Side-chain substitutions in a minibinder against a Tepidiforma thioredoxin

The target was a thiol-disulfide isomerase/thioredoxin from Tepidiforma.

Target sequence: MPLPPFTLPDQAGQPRAFPSGRHALLVFWWHECPTCQLSLPVLAAVCGAYGSVIDAWLVTQDPPADRAALEAAGFGCPMLDDAALETAWRYGIDAVPTVILADPGGEELLRFVGFARADWEALFERLQAITGAEPPQVDWDAFPAWRPGCGPRNFLPGEYERLEAALGPFVPPPGGNAR

Starting binder sequence: MDWIEVPEEKVENLAKLIAILRKEKGIEDLESAHVIVQLTPELRERAGLPSDGMRGFVLIQPEGVAFDLGRYQYYLPKEKREEFLKKVKKAEKR

Folding the sequences together gives this model.
């Protein structure tokens, strides 16, 4: 079953439509999550290695006032504006970071939550198989083996109730729950 | 702030929290893909945790359990899951 389509502006105001017609890596992200922050160097490396052959998009939950550090970090690929949280809601995002690889038609190929070295290594194997491009070299000794995902901004008090009223009940992805 | 492995002095309260969640939310094990549970101030108070008015989460993954309490973020790695579950089951019987 294909993922919900969307169109979101990137940091330059350019609309980015999903499905994009290319393989897409969608990373749901929120600056207040330490695991999201931990993931940034790996995300930047993926962007450098694969950004020309896939659509690697960071889907940020941050409102514009909270984006200065992310913009200064120089991620290098599109950062899409989901400050309204509606795309995260429709996608059933129940943790950040959530990393989703989709094919050109928008079918989910894999998904993981939080940070695990093993998840990134599996993603790299898949991206190499799809694109033929070598994965980035990551100094895994500089990273923990695992850190959990955080609750996403769409689950904060006020935001959850607003989204539920506007879009209907939250529906988690297969294998996940929300309360 | 960064995730901190569950400190020994918090194990009993976090086990009680999980015991409550298993009963009320139907959480069968600590190894499912993941489960998100909002932690109300009332639920925190019942578990003997600070009730500061902020919501939090419990995230259960194959790799471990996250206790996002807002002010404190604790994780339980999978290697400690079996011992922790013994504490949970003890709390369920009280």
């Amino acid at each position: 079953m294909p993922l919900p389509p969307f169109t979101l502006p990137d940091q330059a105001g350019q609309p980015r439509a999903f499905p994009s017609g290319r393989h897409a890596l969608l990373v749901f992200w929120w600056h207040e999550c330490p695991t999201c922050q931990l993931s940034l160097p790996v995300l930047a490396a993926v962007c450098g290695a694969y950004g020309s052959v896939i659509d690697a998009w960071l889907v940020t939950q941050d409102p514009p006032a909270d984006r200065a550090a992310l913009e200064a970090a120089g991620f290098g690929c599109p950062m899409l504006d989901d400050a309204a949280l509606e795309t995260a809601w429709r996608y059933g995002i129940d943790a950040v970071p959530t990393v989703i690889l989709a094919d050109p038609g928008g079918e989910e190929l894999l998904r993981f939550v939080g940070f695990a070295r093993a998840d990134w290594e599996a993603l790299f194997e898949r991206l190499q198989a799809i694109t033929g491009a070598e994965p980035p070299q990551v100094d895994w000794d500089a990273f923990p083996a695992w850190r959990p995902g955080c609750g996403p901004r769409n689950f904060l008090p006020g935001e959850y109730e607003r989204l539920e009223a506007a879009l209907g009940p939250f529906v988690p992805p297969p294998g996940g729950n929300a309360r | 702030m960064d995730w901190i492995e569950v400190p020994e002095e918090k194990v009993e309260n976090l086990a009680k929290l999980i015991a409550i969640l298993r009963k009320e939310k139907g959480i069968e094990d600590l190894e499912s893909a993941h489960v998100i549970v909002q932690l109300t101030p009332e639920l925190r108070e019942r578990a003997g945790l600070p009730s500061d008015g902020m919501r939090g989460f419990v995230l259960i993954q194959p790799e471990g359990v996250a206790f996002d309490l807002g002010r404190y973020q604790y994780y339980l790695p999978k290697e400690k899951r079996e011992e922790f579950l013994k504490k949970v089951k003890k709390a369920e019987k009280r």

All structures and binding effects described here were inferred by computation, and none was observed experimentally.

The first trial made the substitution Ala66Met in the binder's third strand, where alanine rested against target Pro148. It was predicted to diminish binding greatly, and the starting design remained the baseline. The variant had no reliable bound arrangement, so its contacts could not be assigned. The space beside the proline may have been too tight for methionine.

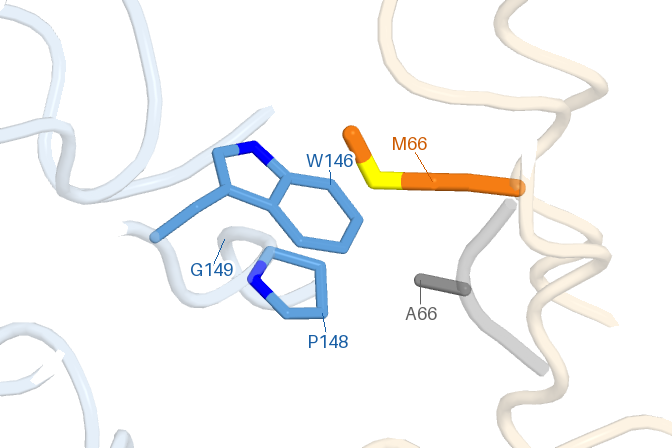
Ala66Met near target Trp146, Pro148 and Gly149, with the old side chain in gray, the new one in orange and target residues in blue. These views use one predicted model apiece and draw its polar contacts as dashes; the text counts only contacts that most of the models share.

Glu63Val altered a binder loop residue that lay against target Trp146 and close to the like charge of target Asp119. The predicted effect was strongly negative. Again the binder could not be placed with confidence. Removing a possible repulsion was evidently not enough, perhaps because the loop or the tryptophan contact depended on a longer, polar side chain.

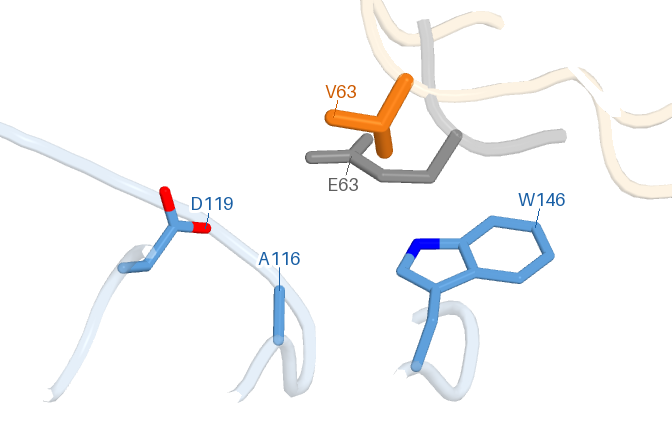
Glu63Val with target Ala116, Asp119 and Trp146.

Arg55Gln replaced a binder loop arginine that had no consistent contact with the target in the starting design. Predicted affinity fell sharply, and no dependable model of the complex emerged. The known contacts did not explain this result.

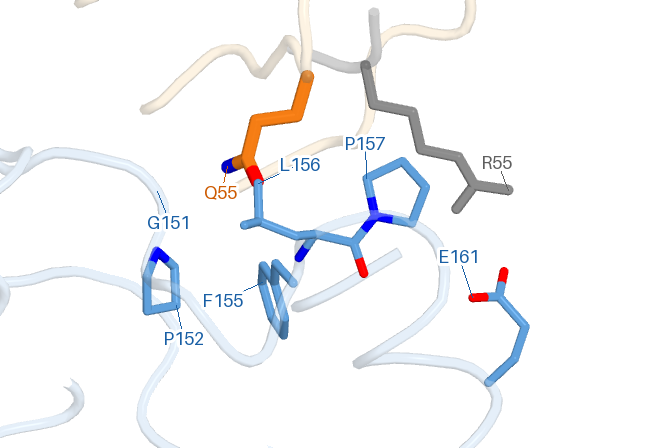
Arg55Gln, overlaid on the baseline complex, near target Phe155, Leu156, Pro157 and Glu161.

Ala66Leu returned to the binder alanine facing target Pro148. The outcome was a large predicted loss, with the binder's placement uncertain. Since both a flexible and a branched hydrophobic side chain had fared badly here, size was the likeliest obstacle.

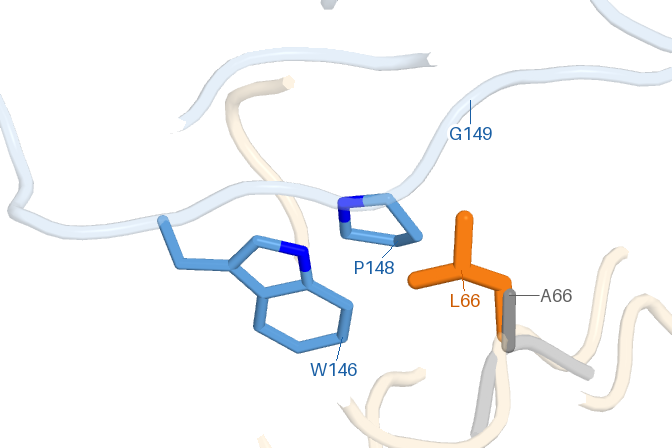
Ala66Leu, overlaid on the baseline complex, near target Trp146, Pro148 and Gly149.

In the binder's second strand, Gln61Tyr replaced a glutamine that only grazed target Val113, Trp146, Pro148 and Gly149. This substitution was predicted to boost binding and entered the baseline. The tyrosine settled against Val113, Trp146 and Pro148 and formed a hydrogen bond to the backbone of Gly149. Its broad ring probably filled a nonpolar site that glutamine had left loosely occupied, while its hydroxyl could satisfy a polar backbone group.

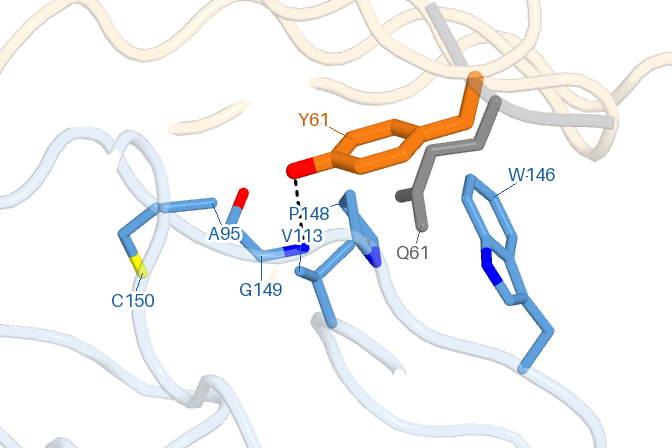
Gln61Tyr among target Val113, Trp146, Pro148 and Gly149.

His34Arg/Gln73Tyr changed the binder's first and fourth strands. His34 had formed a hydrogen bond with target Asp94, touched Val113 and paired through its backbone with Asn177, while Gln73 had leaned on target Pro34. The result was a large predicted gain, and both substitutions joined Tyr61 in the baseline. Arg34 made a salt bridge with Asp94 and kept the other contacts of the histidine. Tyr73 stayed against Pro34 and added a hydrogen bond to the backbone of target Glu32. Either the charge pairing or the added ring and hydrogen bond could have helped, but their contributions were not separated.

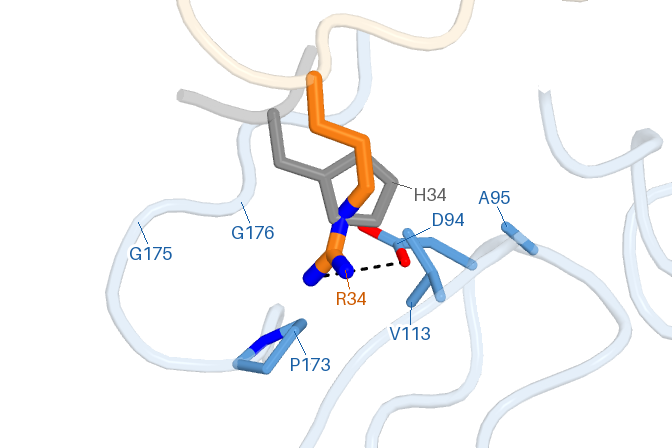
His34Arg with target Asp94, Ala95 and Val113.

Ile36Ser/Tyr61Arg came next. Ile36, in the binder's first strand, lay against target Asp94, Phe155 and Ala178 and made backbone hydrogen bonds with Asn177 and Arg179, while Tyr61 occupied its site by target Val113, Trp146, Pro148 and Gly149. The pair was predicted to be severely damaging. Ser36 merely brushed Phe155, and Arg61 scarcely reached Asp94 and Val113. Binder Trp3 gained a contact with target Gly149, but binder Gly26 and Ile27 lost Arg179, and Arg34 lost its pairing with Asn177. Both substitutions gave up nonpolar packing, so either could have been responsible.

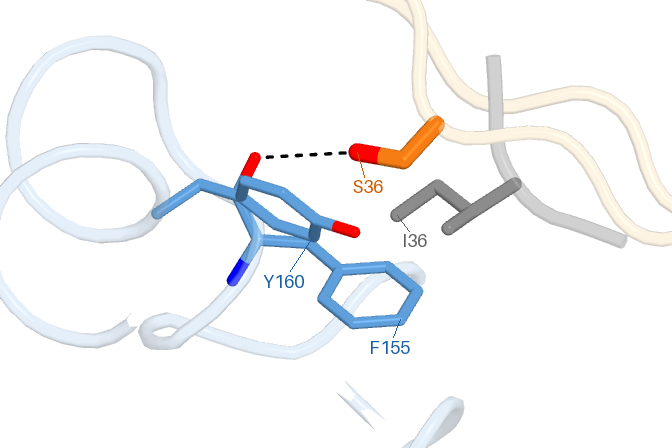
Ile36Ser near target Phe155 and Tyr160, with the baseline binder overlaid on the variant complex.

Ile18Val/Leu76Tyr involved the binder's first helix and fourth strand, at positions with no persistent target contact. Predicted affinity fell steeply. Val18 remained clear of the target, and Tyr76 only skimmed target Trp146. Binder Arg34 traded its salt bridge with Asp94 for contacts with target Arg179, which Gly26 and Ile27 released, and binder Tyr61 picked up target Ala178. These indirect changes suggested that the binder's own packing had been disturbed.

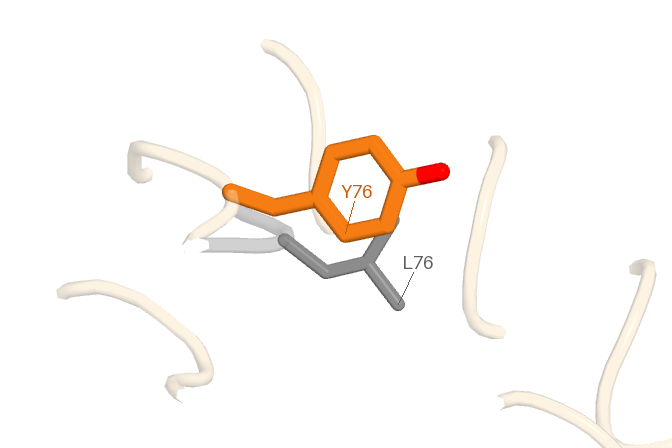
Leu76Tyr, with no target residue near enough to be drawn.

Arg55Lys/Phe57Tyr modified neighboring binder residues in a loop and the second strand. In the current baseline, Arg55 lay against target Trp30, Glu32 and Leu156 and formed a salt bridge with Glu32, while Phe57 covered target Gly151, Phe155 and Leu156. The predicted effect was negative. Lys55 kept Trp30 and Leu156 but no longer engaged Glu32. Tyr57 kept Gly151 and Phe155 and exchanged packing on Leu156 for a hydrogen bond to its backbone. The shorter lysine may have been unable to reach the glutamate, although a cost from the tyrosine could not be excluded.

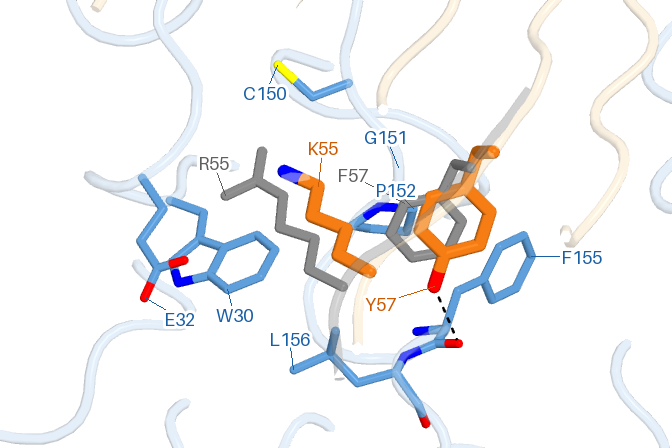
Arg55Lys/Phe57Tyr with target Trp30, Glu32, Gly151, Phe155 and Leu156.

Arg55Val/Leu59Asn replaced the same arginine, the partner of target Trp30, Glu32 and Leu156, along with a second-strand leucine that sat on target Cys150 and Gly151. This combination was predicted to diminish binding. Val55 touched only target Pro157, and Asn59 made a hydrogen bond to the backbone of target Gly149. Binder Ile27, Ile36 and Asp68 also lost contacts with Arg179, Ala178 and Gly151, respectively. The new hydrogen bond apparently could not compensate for the salt bridge and packing surrendered.

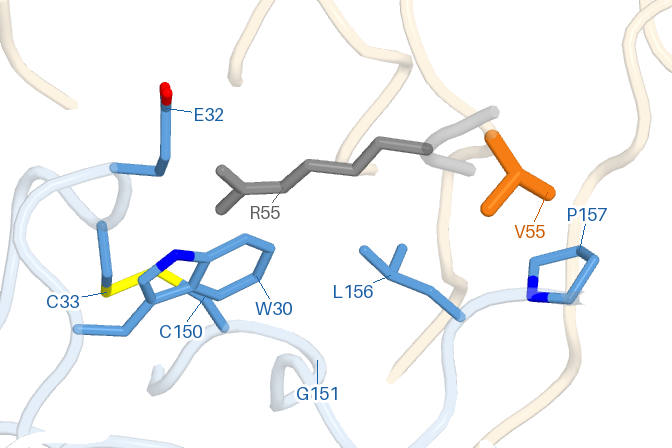
Arg55Val near target Trp30, Glu32, Leu156 and Pro157.

Leu59Glu changed only the binder leucine over target Cys150 and Gly151. A large predicted loss followed. The glutamate made only glancing contact with the target loop from Pro148 to Gly151, binder Trp3 lost Cys150, and Gly26 and Ile27 lost Arg179. This loop offered no positive charge at the point of contact, so burying a carboxylate there was probably costly. Together with the asparagine variant, the result suggested a preference for a nonpolar residue.

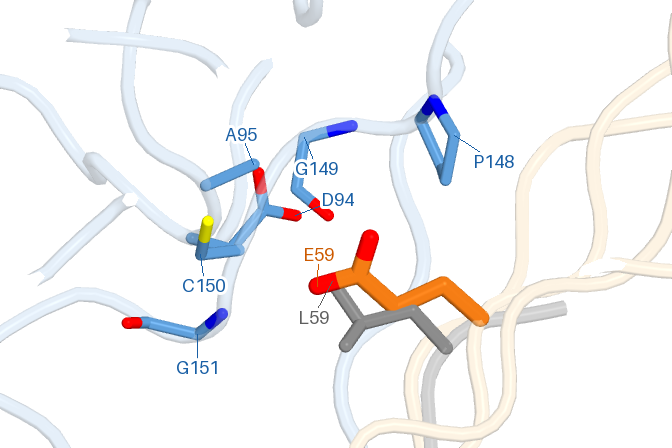
Leu59Glu with target Asp94, Pro148, Gly149, Cys150 and Gly151.

Tyr61His put a smaller ring in place of the binder tyrosine that contacted target Val113, Trp146 and Pro148 and bonded to Gly149. It was predicted to be highly damaging. His61 retained only Trp146, and the binder shifted on the target. Binder Arg55 and Leu59 found target Tyr160 and Pro148, respectively, but the salt bridge from binder Asp2 to target Arg147 disappeared, as did the hold of Gly26 and Ile27 on Arg179. Like glutamine and arginine, histidine seemed unable to reproduce the tyrosine's combination of broad packing and a well-placed hydrogen bond.

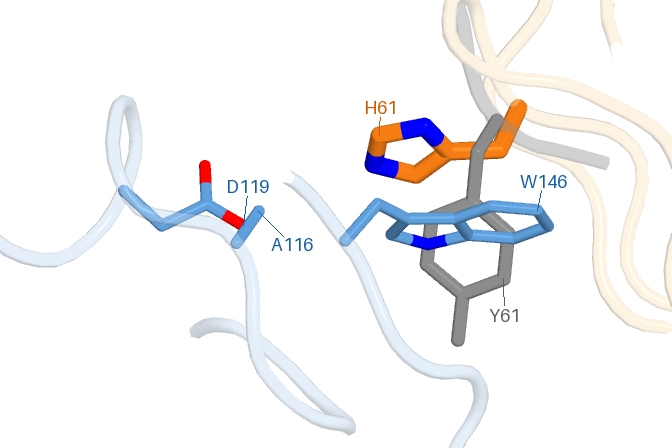
Tyr61His near target Ala116, Asp119 and Trp146, with the baseline binder overlaid on the variant complex.

Arg34Ile replaced the binder residue that formed a salt bridge with target Asp94, touched Val113 and paired with the backbone of Asn177. Predicted affinity dropped markedly. Ile34 was left in faint contact with target Asn177 and Ala178, while binder Gly26, Ile27 and Ile36 lost contacts with Arg179 or Ala178. Histidine and arginine could both donate a hydrogen bond to Asp94, whereas isoleucine could not, which probably explained much of the difference.

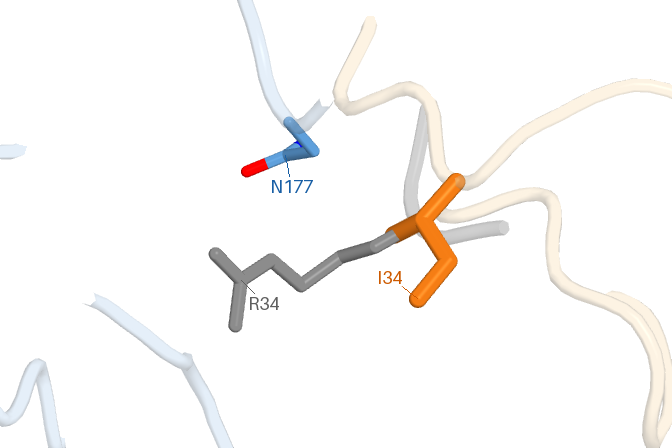
Arg34Ile beside target Asn177, with the baseline binder overlaid on the variant complex.

Asp2Ala/Glu63Asp shortened two acidic residues in binder loops. Asp2 had formed a salt bridge with target Arg147, and Glu63 had rested on target Trp146. The outcome was a predicted loss. Ala2 just brushed target Pro34, whereas Asp63 kept the tryptophan contact. Binder Tyr75 gained a contact with Arg147, and Ile27 lost Arg179. The missing salt bridge was the most evident cause, although the shorter side chain at position 63 may have contributed.

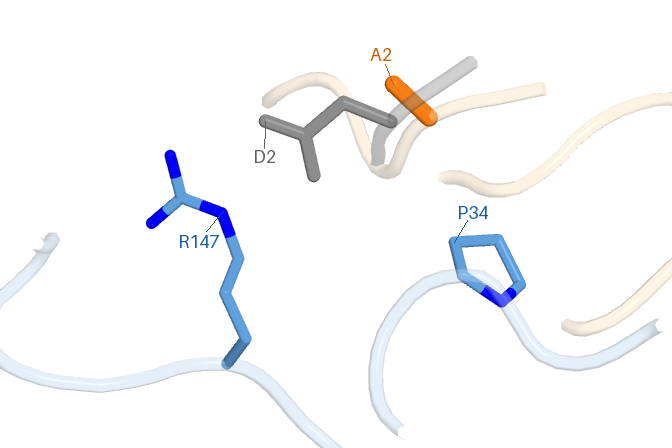
Asp2Ala with target Pro34 and Arg147.

Gln38Lys altered a glutamine in the binder's first strand that formed a hydrogen bond to the backbone of target Phe155. It was predicted to diminish binding. Lys38 lay along target Phe155 and Tyr160 without making that bond. Contact between its aliphatic stem and the aromatic rings was apparently a poor exchange for a neutral amide matched to the backbone.

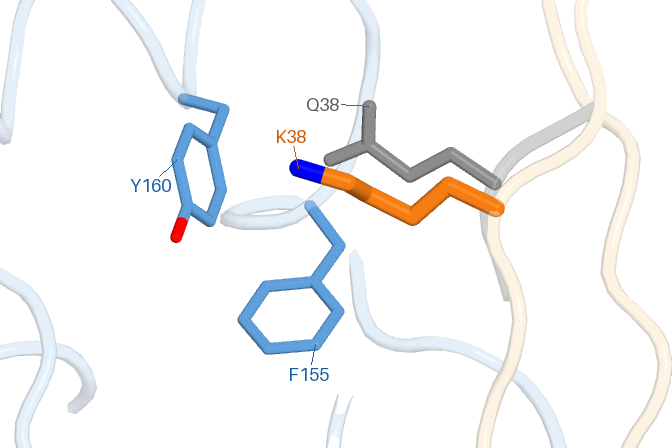
Gln38Lys with target Phe155 and Tyr160.

Leu76Tyr was then made alone, at the fourth-strand binder position with no regular target contact. The predicted effect was negative, though less so than in combination with Ile18Val. Tyr76 did not engage the target either, yet Gly26 and Ile27 lost target Arg179, and Ile36 lost its backbone pairing with Asn177. The bulkier ring may have strained the binder's fold, but direct contacts offered no explanation.

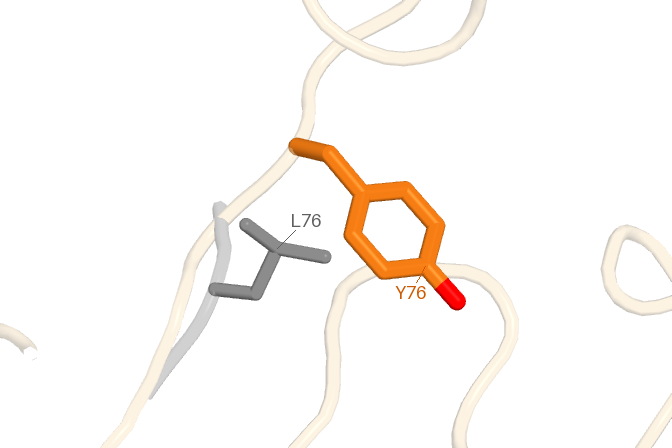
Leu76Tyr, with the baseline binder overlaid on the variant complex and no target residue near enough to be drawn.

Val37Gly removed a side chain from the binder's first strand that only lightly touched target Arg179. Predicted affinity fell substantially. Gly37 made no lasting target contact. Binder Val35 moved against target Asp94 and Phe155, while Arg34 lost its pairing with Asn177, and Gly26 and Ile27 lost Arg179. Valine favors strand structure and glycine is flexible, so the substitution probably loosened the strand that presented Arg34, Ile36 and Gln38.

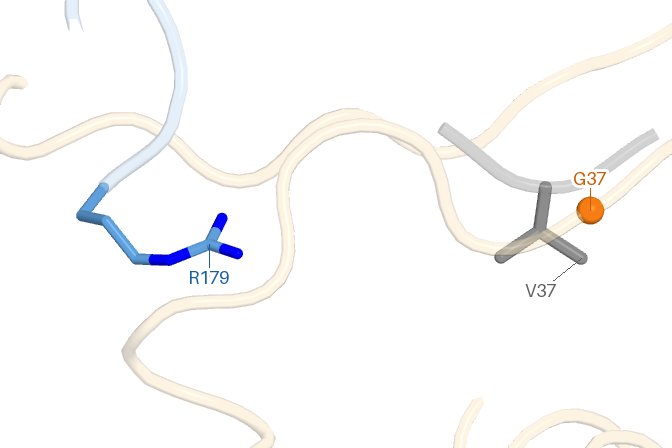
Val37Gly beside target Arg179.

The best design overall was therefore the baseline carrying His34Arg/Gln61Tyr/Gln73Tyr. Its predicted binding was far stronger than that of the starting design, and its interface was modelled with confidence.

Final binder sequence: MDWIEVPEEKVENLAKLIAILRKEKGIEDLESARVIVQLTPELRERAGLPSDGMRGFVLIYPEGVAFDLGRYYYYLPKEKREEFLKKVKKAEKR

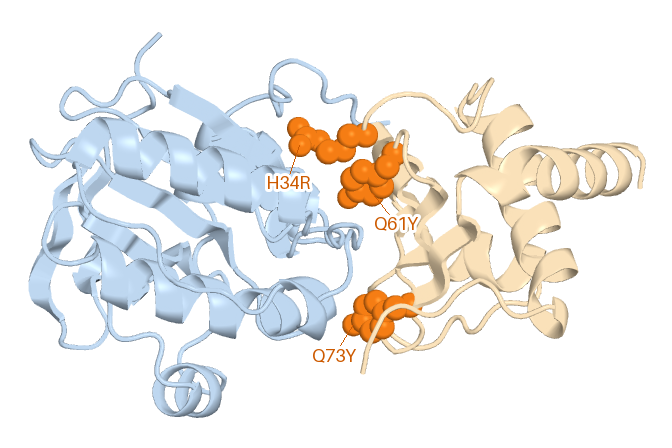
The final complex, with the target in pale blue, the binder in pale orange and the side chains that differ from the start as orange spheres.

The predictions favored a binder that fitted closely around the target loop from Trp146 to Gly151. This meant tyrosine at binder position 61, to cover Val113, Trp146 and Pro148 and bond to Gly149, nonpolar leucine at 59, and a small alanine at 66. Binder Trp3, Asp68 and Tyr75 also lined this loop, although they were never varied. Nearby, the preferred design had Ile36 and Phe57 against target Phe155, with the amide of Gln38 bonded to its backbone. It also paired binder Arg34 with target Asp94, Arg55 with Glu32 and Asp2 with Arg147, and placed Tyr73 on target Pro34. Support for the residues at binder positions 2, 36, 57 and 73 came only from their contacts and from combined substitutions.

The predictions disfavored bulk at binder position 66, a negative charge at 59, a purely nonpolar residue at 34, and every replacement tried for Arg55, Tyr61 and Glu63. They also favored keeping Val37 and Leu76, which had little or no target contact but probably supported the fold. Many weaker variants lost contacts with target Asn177 to Arg179, at the end of the modelled chain, so designs that preserved the first strand and its pairing with this segment were expected to bind best.